# Stepwise mutation of a minibinder against peptide deformylase

The target is peptide deformylase from Pediococcus pentosaceus.

Target sequence: MIKMNDITRDGNPVLRKRAEKLTFPLDPKYLKVADEMMEYLKNSQDPAIAEKYHLRAGVGLAAPQIGLSIQMASVLVPGPDNTIDLEETLVNPVIVSQSVQIAALEEGEGCLSVDKDVPGYVPRHDRITVRYQTLDGEEKTIKLRDYPAIVCQHEIDHLKGTLFYDHINKENPLDIEDNAILIG

Starting binder sequence: GSALASREERRRLNRRFQRLLRRENGDPEGQRLKRRYERLMNRPRITEREFREAVRIYRQFHRLFRFYL

Folding the sequences together gives this model.
Amino acid sequence: MIKMNDITRDGNPVLRKRAEKLTFPLDPKYLKVADEMMEYLKNSQDPAIAEKYHLRAGVGLAAPQIGLSIQMASVLVPGPDNTIDLEETLVNPVIVSQSVQIAALEEGEGCLSVDKDVPGYVPRHDRITVRYQTLDGEEKTIKLRDYPAIVCQHEIDHLKGTLFYDHINKENPLDIEDNAILIG
Amino acid sequence: GSALASREERRRLNRRFQRLLRRENGDPEGQRLKRRYERLMNRPRITEREFREAVRIYRQFHRLFRFYL
Repeated sequence: MIKMNDITRDGNPVLRKRAEKLTFPLDPKYLKVADEMMEYLKNSQDPAIAEKYHLRAGVGLAAPQIGLSIQMASVLVPGPDNTIDLEETLVNPVIVSQSVQIAALEEGEGCLSVDKDVPGYVPRHDRITVRYQTLDGEEKTIKLRDYPAIVCQHEIDHLKGTLFYDHINKENPLDIEDNAILIG
Repeated sequence: GSALASREERRRLNRRFQRLLRRENGDPEGQRLKRRYERLMNRPRITEREFREAVRIYRQFHRLFRFYL
């Protein structure tokens, strides 16, 4: 079971590396890692489990955040009425198209690996198309917009060694394109 | 304003609110915010002023129950 102490924190060099692309079939140890990463997200979103184990609630987790420099990231975006808007583990993900339209979370972004609040808008593409492989090696393409698109861009950045605050305007953290969609 | 809030904007705010509701854990402040939000957003129509109030309530709720990306 992944716990908060297993989450690598800003300052650890693994978070700044370009992660290694995985080849198929996956080593069984990485199938176990994928299961554990999704389990973390599910546990962190369950109020009873999160309180018991002191987990911070996450909608995404990239393998570098557990000390593994591999191109794997899990996303779990809850929807309304206890539905799930997105549940995927992305292997070797690549953004193959992106909108000109910019969006950002109105409340800014937070990261399991960044202990301090870093206020400011994180400009993202409102719509993206992601090509990735499943754990079985099947190639898939998914089109995303708004909140799920922002989550996936955040996770894919981790695989490139980028942290969310790298995108914030240091001189004026609330500076963003006039036509950006602010998602609350 | 006195103009009605758009159906699309209301739907988007409700989706965000519903995501956070999964984190709600019986905390008294969280429950008060939830009731205030629902009183506004359960109406068939609300003004833009009322919608901005719902957004303010949502932001307080978000501080209590946010997700990390």

All structures and binding effects here are computed rather than measured, and may be mistaken.

## Step 1: Q18H

With Q18H, predicted binding is essentially unaffected. Neither glutamine nor histidine at this helix 1 position holds a steady contact with the target. New contacts elsewhere, including a salt bridge from binder Arg63 to target Asp117, bring no net benefit, and the starting design remains the running best.

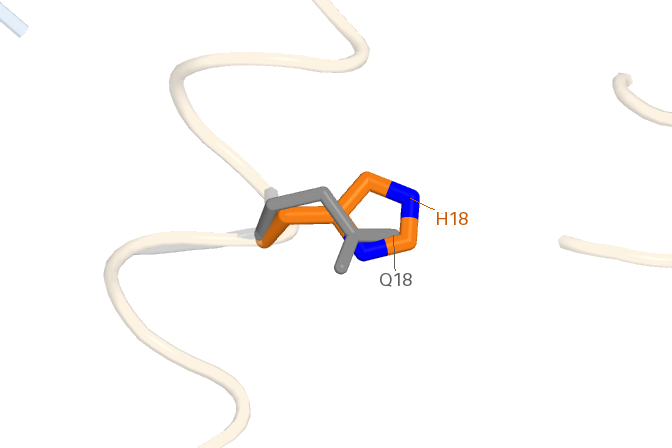
Q18H with the old binder laid onto the new pose, the old side chain gray and the new one orange; target residues, otherwise blue, are too distant to appear. Throughout, dashed lines are the polar contacts of just the one model drawn; the text counts only contacts that most of the models share.

## Step 2: Y58F

The net result of Y58F is probably poorer predicted binding. In helix 3, binder Tyr58 only grazes target Gly184, whereas phenylalanine, lacking the hydroxyl, rests against it. Binder Arg16 and Arg19 also gain hydrogen bonds to the target backbone, so the contacts do not explain a decline. The mutation is dropped.

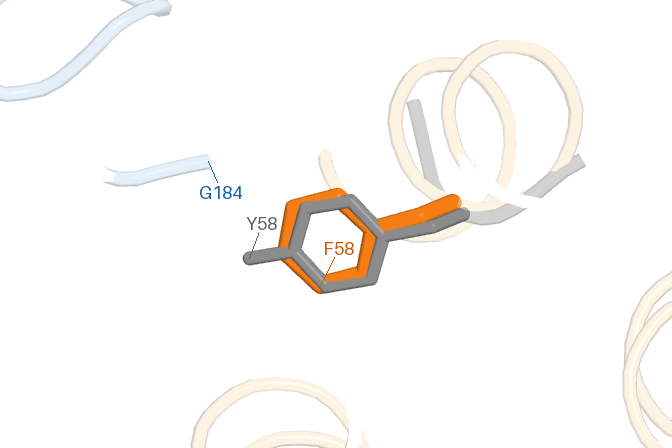
Y58F beside target Gly184.

## Step 3: E24G, K34T and Y58F

The E24G, K34T, Y58F mutant looks like an improvement in the prediction and becomes the running best. Binder Phe58 again meets target Gly184, and binder Arg22 gains a hydrogen bond to target Asn82. E24G removes a marginal helix 1 contact with target Pro47, while position 34 in helix 2 has no steady contact before or after. Since Y58F alone is probably unfavorable, the gain seems to need at least one of the other mutations.

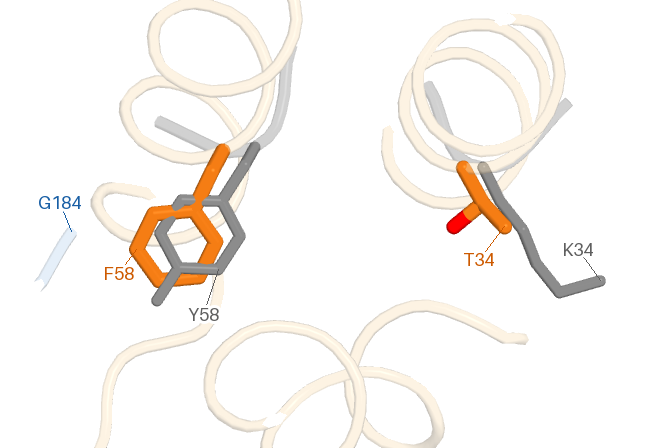
Y58F and K34T, with target Gly184.

## Step 4: R16Y, R22T and L69R

With R16Y, R22T and L69R, predicted binding suffers. The binder's terminal Leu69 occupies a largely hydrophobic pocket. Arginine there adds a hydrogen bond to target Tyr147 but loses packing against Leu105, Glu109 and Ile150. In helix 1, Tyr16 broadens its packing, while Thr22 loses the hydrogen bond to target Asn82. Placing a charge in the pocket is a plausible cost, though it is not isolated, and the set is dropped.

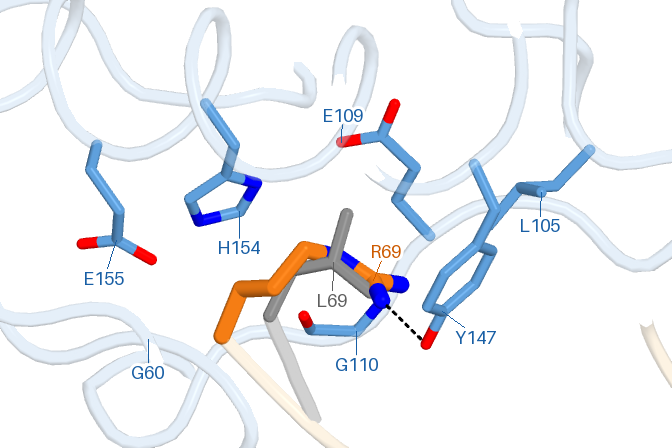
L69R among target residues including Leu105, Glu109, Tyr147 and His154.

## Step 5: R12E

The bottom line on R12E is poorer predicted binding. Binder Arg12, in helix 1, forms a salt bridge with target Asp146 and lies against Ile181, despite the target's nearby Arg145. Glutamate loses both interactions and only brushes target Gly184. The charge reversal likely makes it a poor partner for Asp146, and arginine stays.

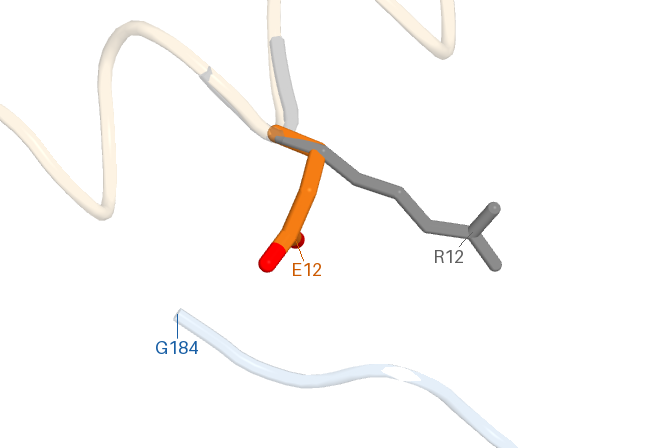
R12E near target Gly184, with the old binder laid onto the new pose.

## Step 6: H62R

The H62R mutant looks like a gain in predicted binding and is carried forward. Binder His62, in helix 3, simply rests against target Glu107. Arginine keeps that contact, reaches target Gly184 and forms salt bridges with Glu106 and Glu107. A longer, reliably positive side chain appears to suit this acidic patch.

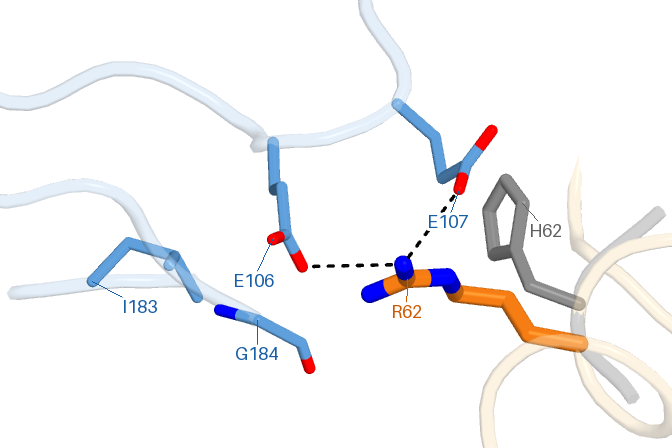
H62R with target Glu106, Glu107, Ile183 and Gly184.

## Step 7: R59F, R62K and F67L

With R59F, R62K and F67L, predicted binding suffers severely, and the running best stands. The mutant cannot be placed reliably on the target, so only the old contacts offer clues. R59F removes the helix 3 charge that pairs with target Glu106, while R62K preserves a charge. F67L removes the ring in the binder's tail that lies against target Gln45, Ala57, Val59 and Pro78. Their effects cannot be separated here.

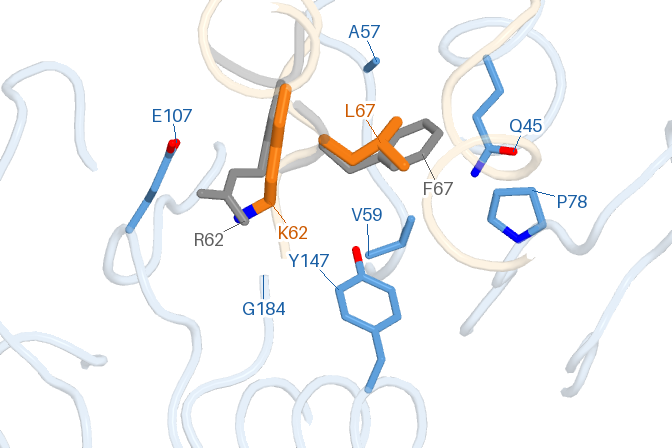
F67L and R62K with target residues including Gln45, Val59, Pro78 and Glu107.

## Step 8: Q18Y, R59N and Y68V

The net result of Q18Y, R59N and Y68V is far poorer predicted binding, and none is kept. No dependable bound arrangement emerges. In the running best, Gln18 touches target Pro80, Arg59 pairs with target Glu106, and Tyr68 in the tail lies along target Arg56, Gly110, Cys111 and Leu112. Loss of binder Arg59 is shared with step 7, which suggests, without establishing, that its charge matters.

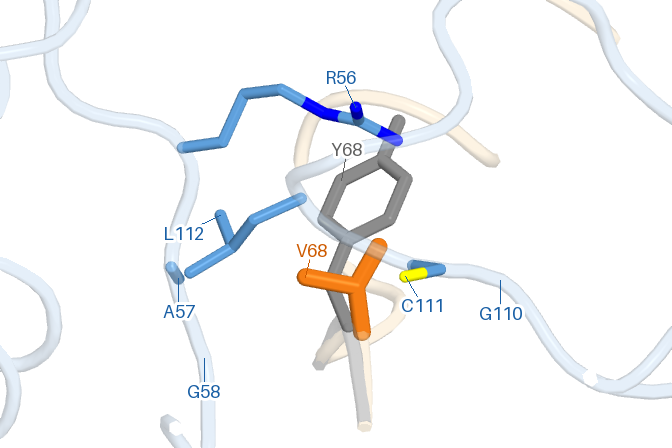
Y68V with target residues including Arg56, Gly110, Cys111 and Leu112.

## Step 9: R12Y, Q18Y and F67T

The R12Y, Q18Y, F67T mutant looks like a large setback in the prediction and is discarded. Its position on the target is also uncertain. Binder Arg12 has no steady contact in the current running best, Q18Y adds bulk beside target Pro80, and F67T puts a small polar group where a ring covered target Val59 and Pro78. Losing that ring is a plausible cause, but Q18Y also recurs from step 8.

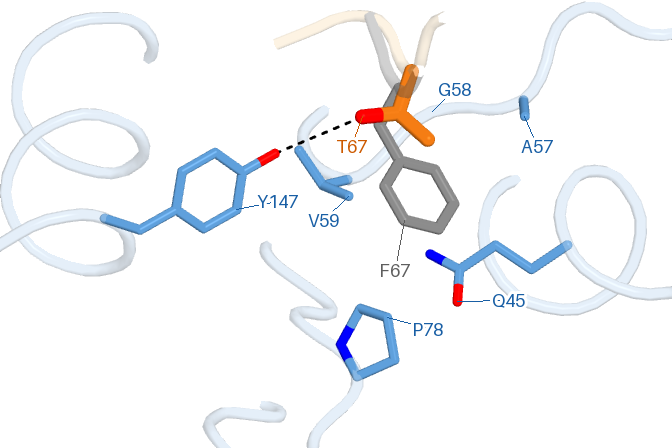
F67T with target residues including Gln45, Ala57, Val59 and Pro78.

## Step 10: R23I, F58N and Y68V

With R23I, F58N and Y68V, predicted binding is about the same, so the running best is unchanged. Binder Val68 loses target Arg56 but keeps the packing against Gly110, Cys111 and Leu112 and the backbone hydrogen bonds to Ala57 and Val59. Binder Ile23 touches target Ala57 as arginine did, while Asn58 lets go of target Gly184. Position 68 may depend more on its backbone than its ring, although new helix 1 contacts could mask a cost.

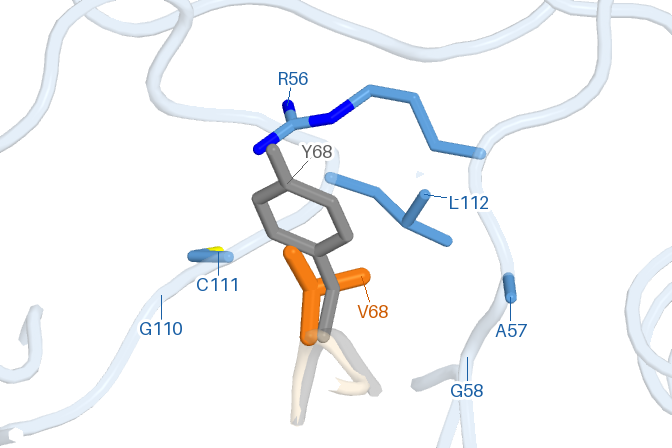
Y68V beside target residues including Arg56, Ala57, Cys111 and Leu112.

## Step 11: R16Y, F58Q and L69F

The bottom line on R16Y, F58Q and L69F is much poorer predicted binding, and the set is dropped. Binder Phe69 keeps leucine's pocket contacts and adds target Tyr147, Tyr16 gains a hydrogen bond to target Glu107, and Gln58 scarcely reaches target Gly184. However, binder Arg59 and Arg62 both lose their salt bridges to target Glu106. One possibility is that the bulkier terminal residue shifts the binder at the expense of those charge pairs.

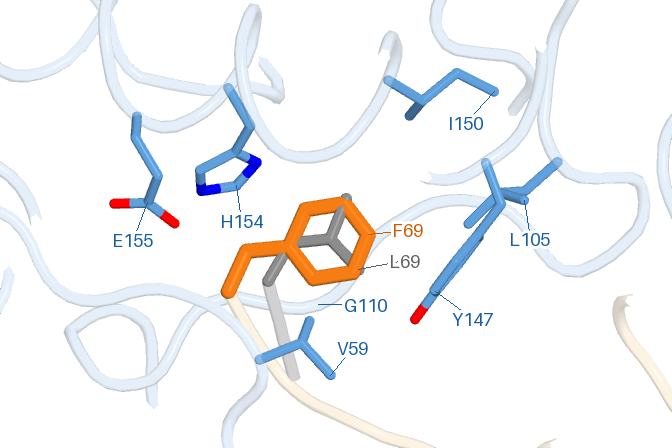
L69F among target residues including Val59, Leu105, Tyr147 and His154.

## Step 12: R22N, R23W and Y68M

The R22N, R23W, Y68M mutant looks like a step backward in predicted binding and is not kept. R22N trades a salt bridge with target Asp46 for a hydrogen bond to Asn82. Binder Trp23 spreads over target Gln45, Pro47, Ala50 and Ala57, and binder Met68 preserves tyrosine's contacts. The lost salt bridge may contribute, as may the separation of binder Arg15 from target Pro80, but no cause is isolated.

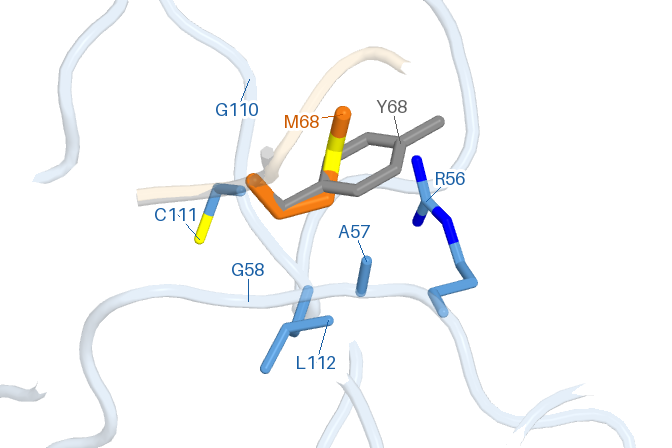
Y68M with target residues including Arg56, Gly110, Cys111 and Leu112.

## Step 13: A5V

With A5V, predicted binding is essentially unaffected, and alanine stays. Neither side chain engages the target steadily from this loop near the binder's N-terminus. Elsewhere, binder Arg16 and Arg66 gain salt bridges while Arg15 and Phe58 lose packing, with no clear net effect.

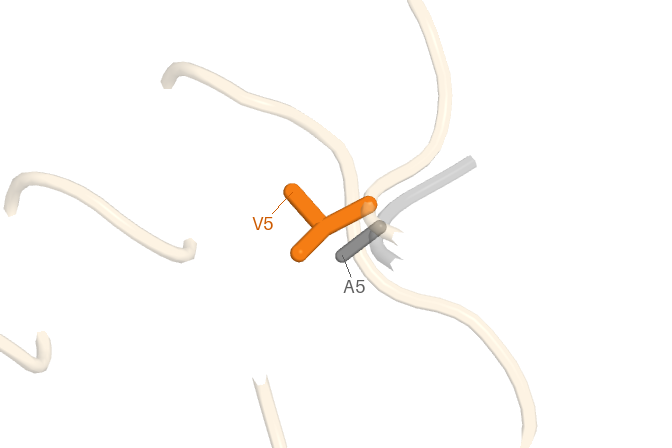
A5V, with no target residue near enough to draw.

## Step 14: R16Y, F58L and R62K

The net result of R16Y, F58L and R62K is improved predicted binding, giving a new running best. Binder Tyr16 keeps arginine's contacts with target Ile183 and Gly184, adds packing against Tyr147 and hydrogen-bonds to Glu107. Binder Lys62 retains the salt bridges to target Glu106 and Glu107, while Leu58 only grazes target Gly184. Tyrosine's ring and hydroxyl plausibly help, though their effect is not isolated. If so, the losses in steps 4 and 11 reflect accompanying mutations, which both times replace binder Leu69.

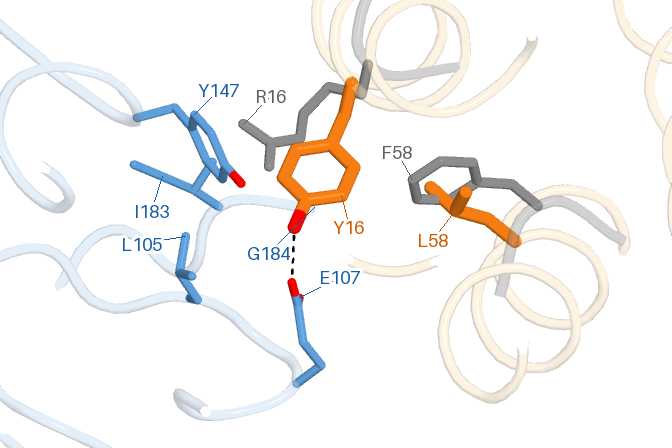
R16Y and F58L with target Leu105, Glu107, Tyr147, Ile183 and Gly184.

## Step 15: R15M, Y68I and L69Y

The R15M, Y68I, L69Y mutant looks like a major loss in predicted binding and is discarded. It yields no trustworthy bound structure. Beforehand, binder Arg15 only brushes target Pro80 and Asp85, and position 68 has already kept its backbone bonds as valine or methionine. Suspicion therefore falls on binder Tyr69, which may be too large and polar for leucine's place beside target Leu105, Val151 and His154.

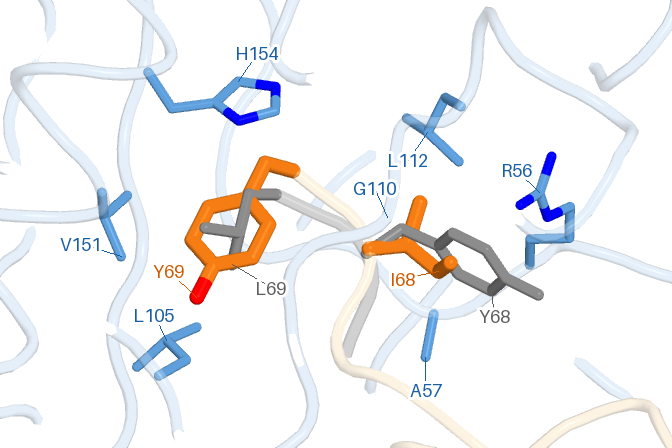
L69Y and Y68I with target residues including Arg56, Leu105, Val151 and His154.

## The final design

The overall best design comes from step 14 and is predicted to bind far better than the start, with a confidently modelled interface. Relative to the starting sequence, it carries R16Y, E24G, K34T, Y58L and H62K.

Final binder sequence: GSALASREERRRLNRYFQRLLRRGNGDPEGQRLTRRYERLMNRPRITEREFREAVRILRQFKRLFRFYL

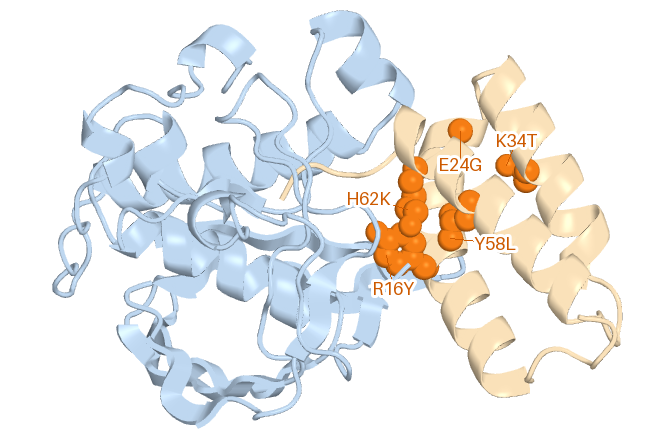
The whole final complex, with the target pale blue, the binder pale orange and the side chains that differ from the start as orange spheres.

## What the target wants from a binder

The predictions favor a binder tail held by backbone hydrogen bonds to target Ala57, Val59 and Gly110, with phenylalanine at binder position 67 and leucine at 69. Every variant replacing either residue fares worse, though always alongside other mutations, so smaller residues at 67 and charged or aromatic ones at 69 appear best avoided. Position 68 accepts valine in at least one combination.

On helix 3, the predictions favor positive side chains at 59 and 62, facing target Glu106 and Glu107. The clearest evidence is for arginine at 62, and lysine preserves its salt bridges. On helix 1, tyrosine at 16 appears to suit target Tyr147 and Glu107, while glutamate at 12 is disfavored. Extra packing alone is an unreliable guide, especially when it comes with lost salt bridges or an altered fit at the binder's terminus.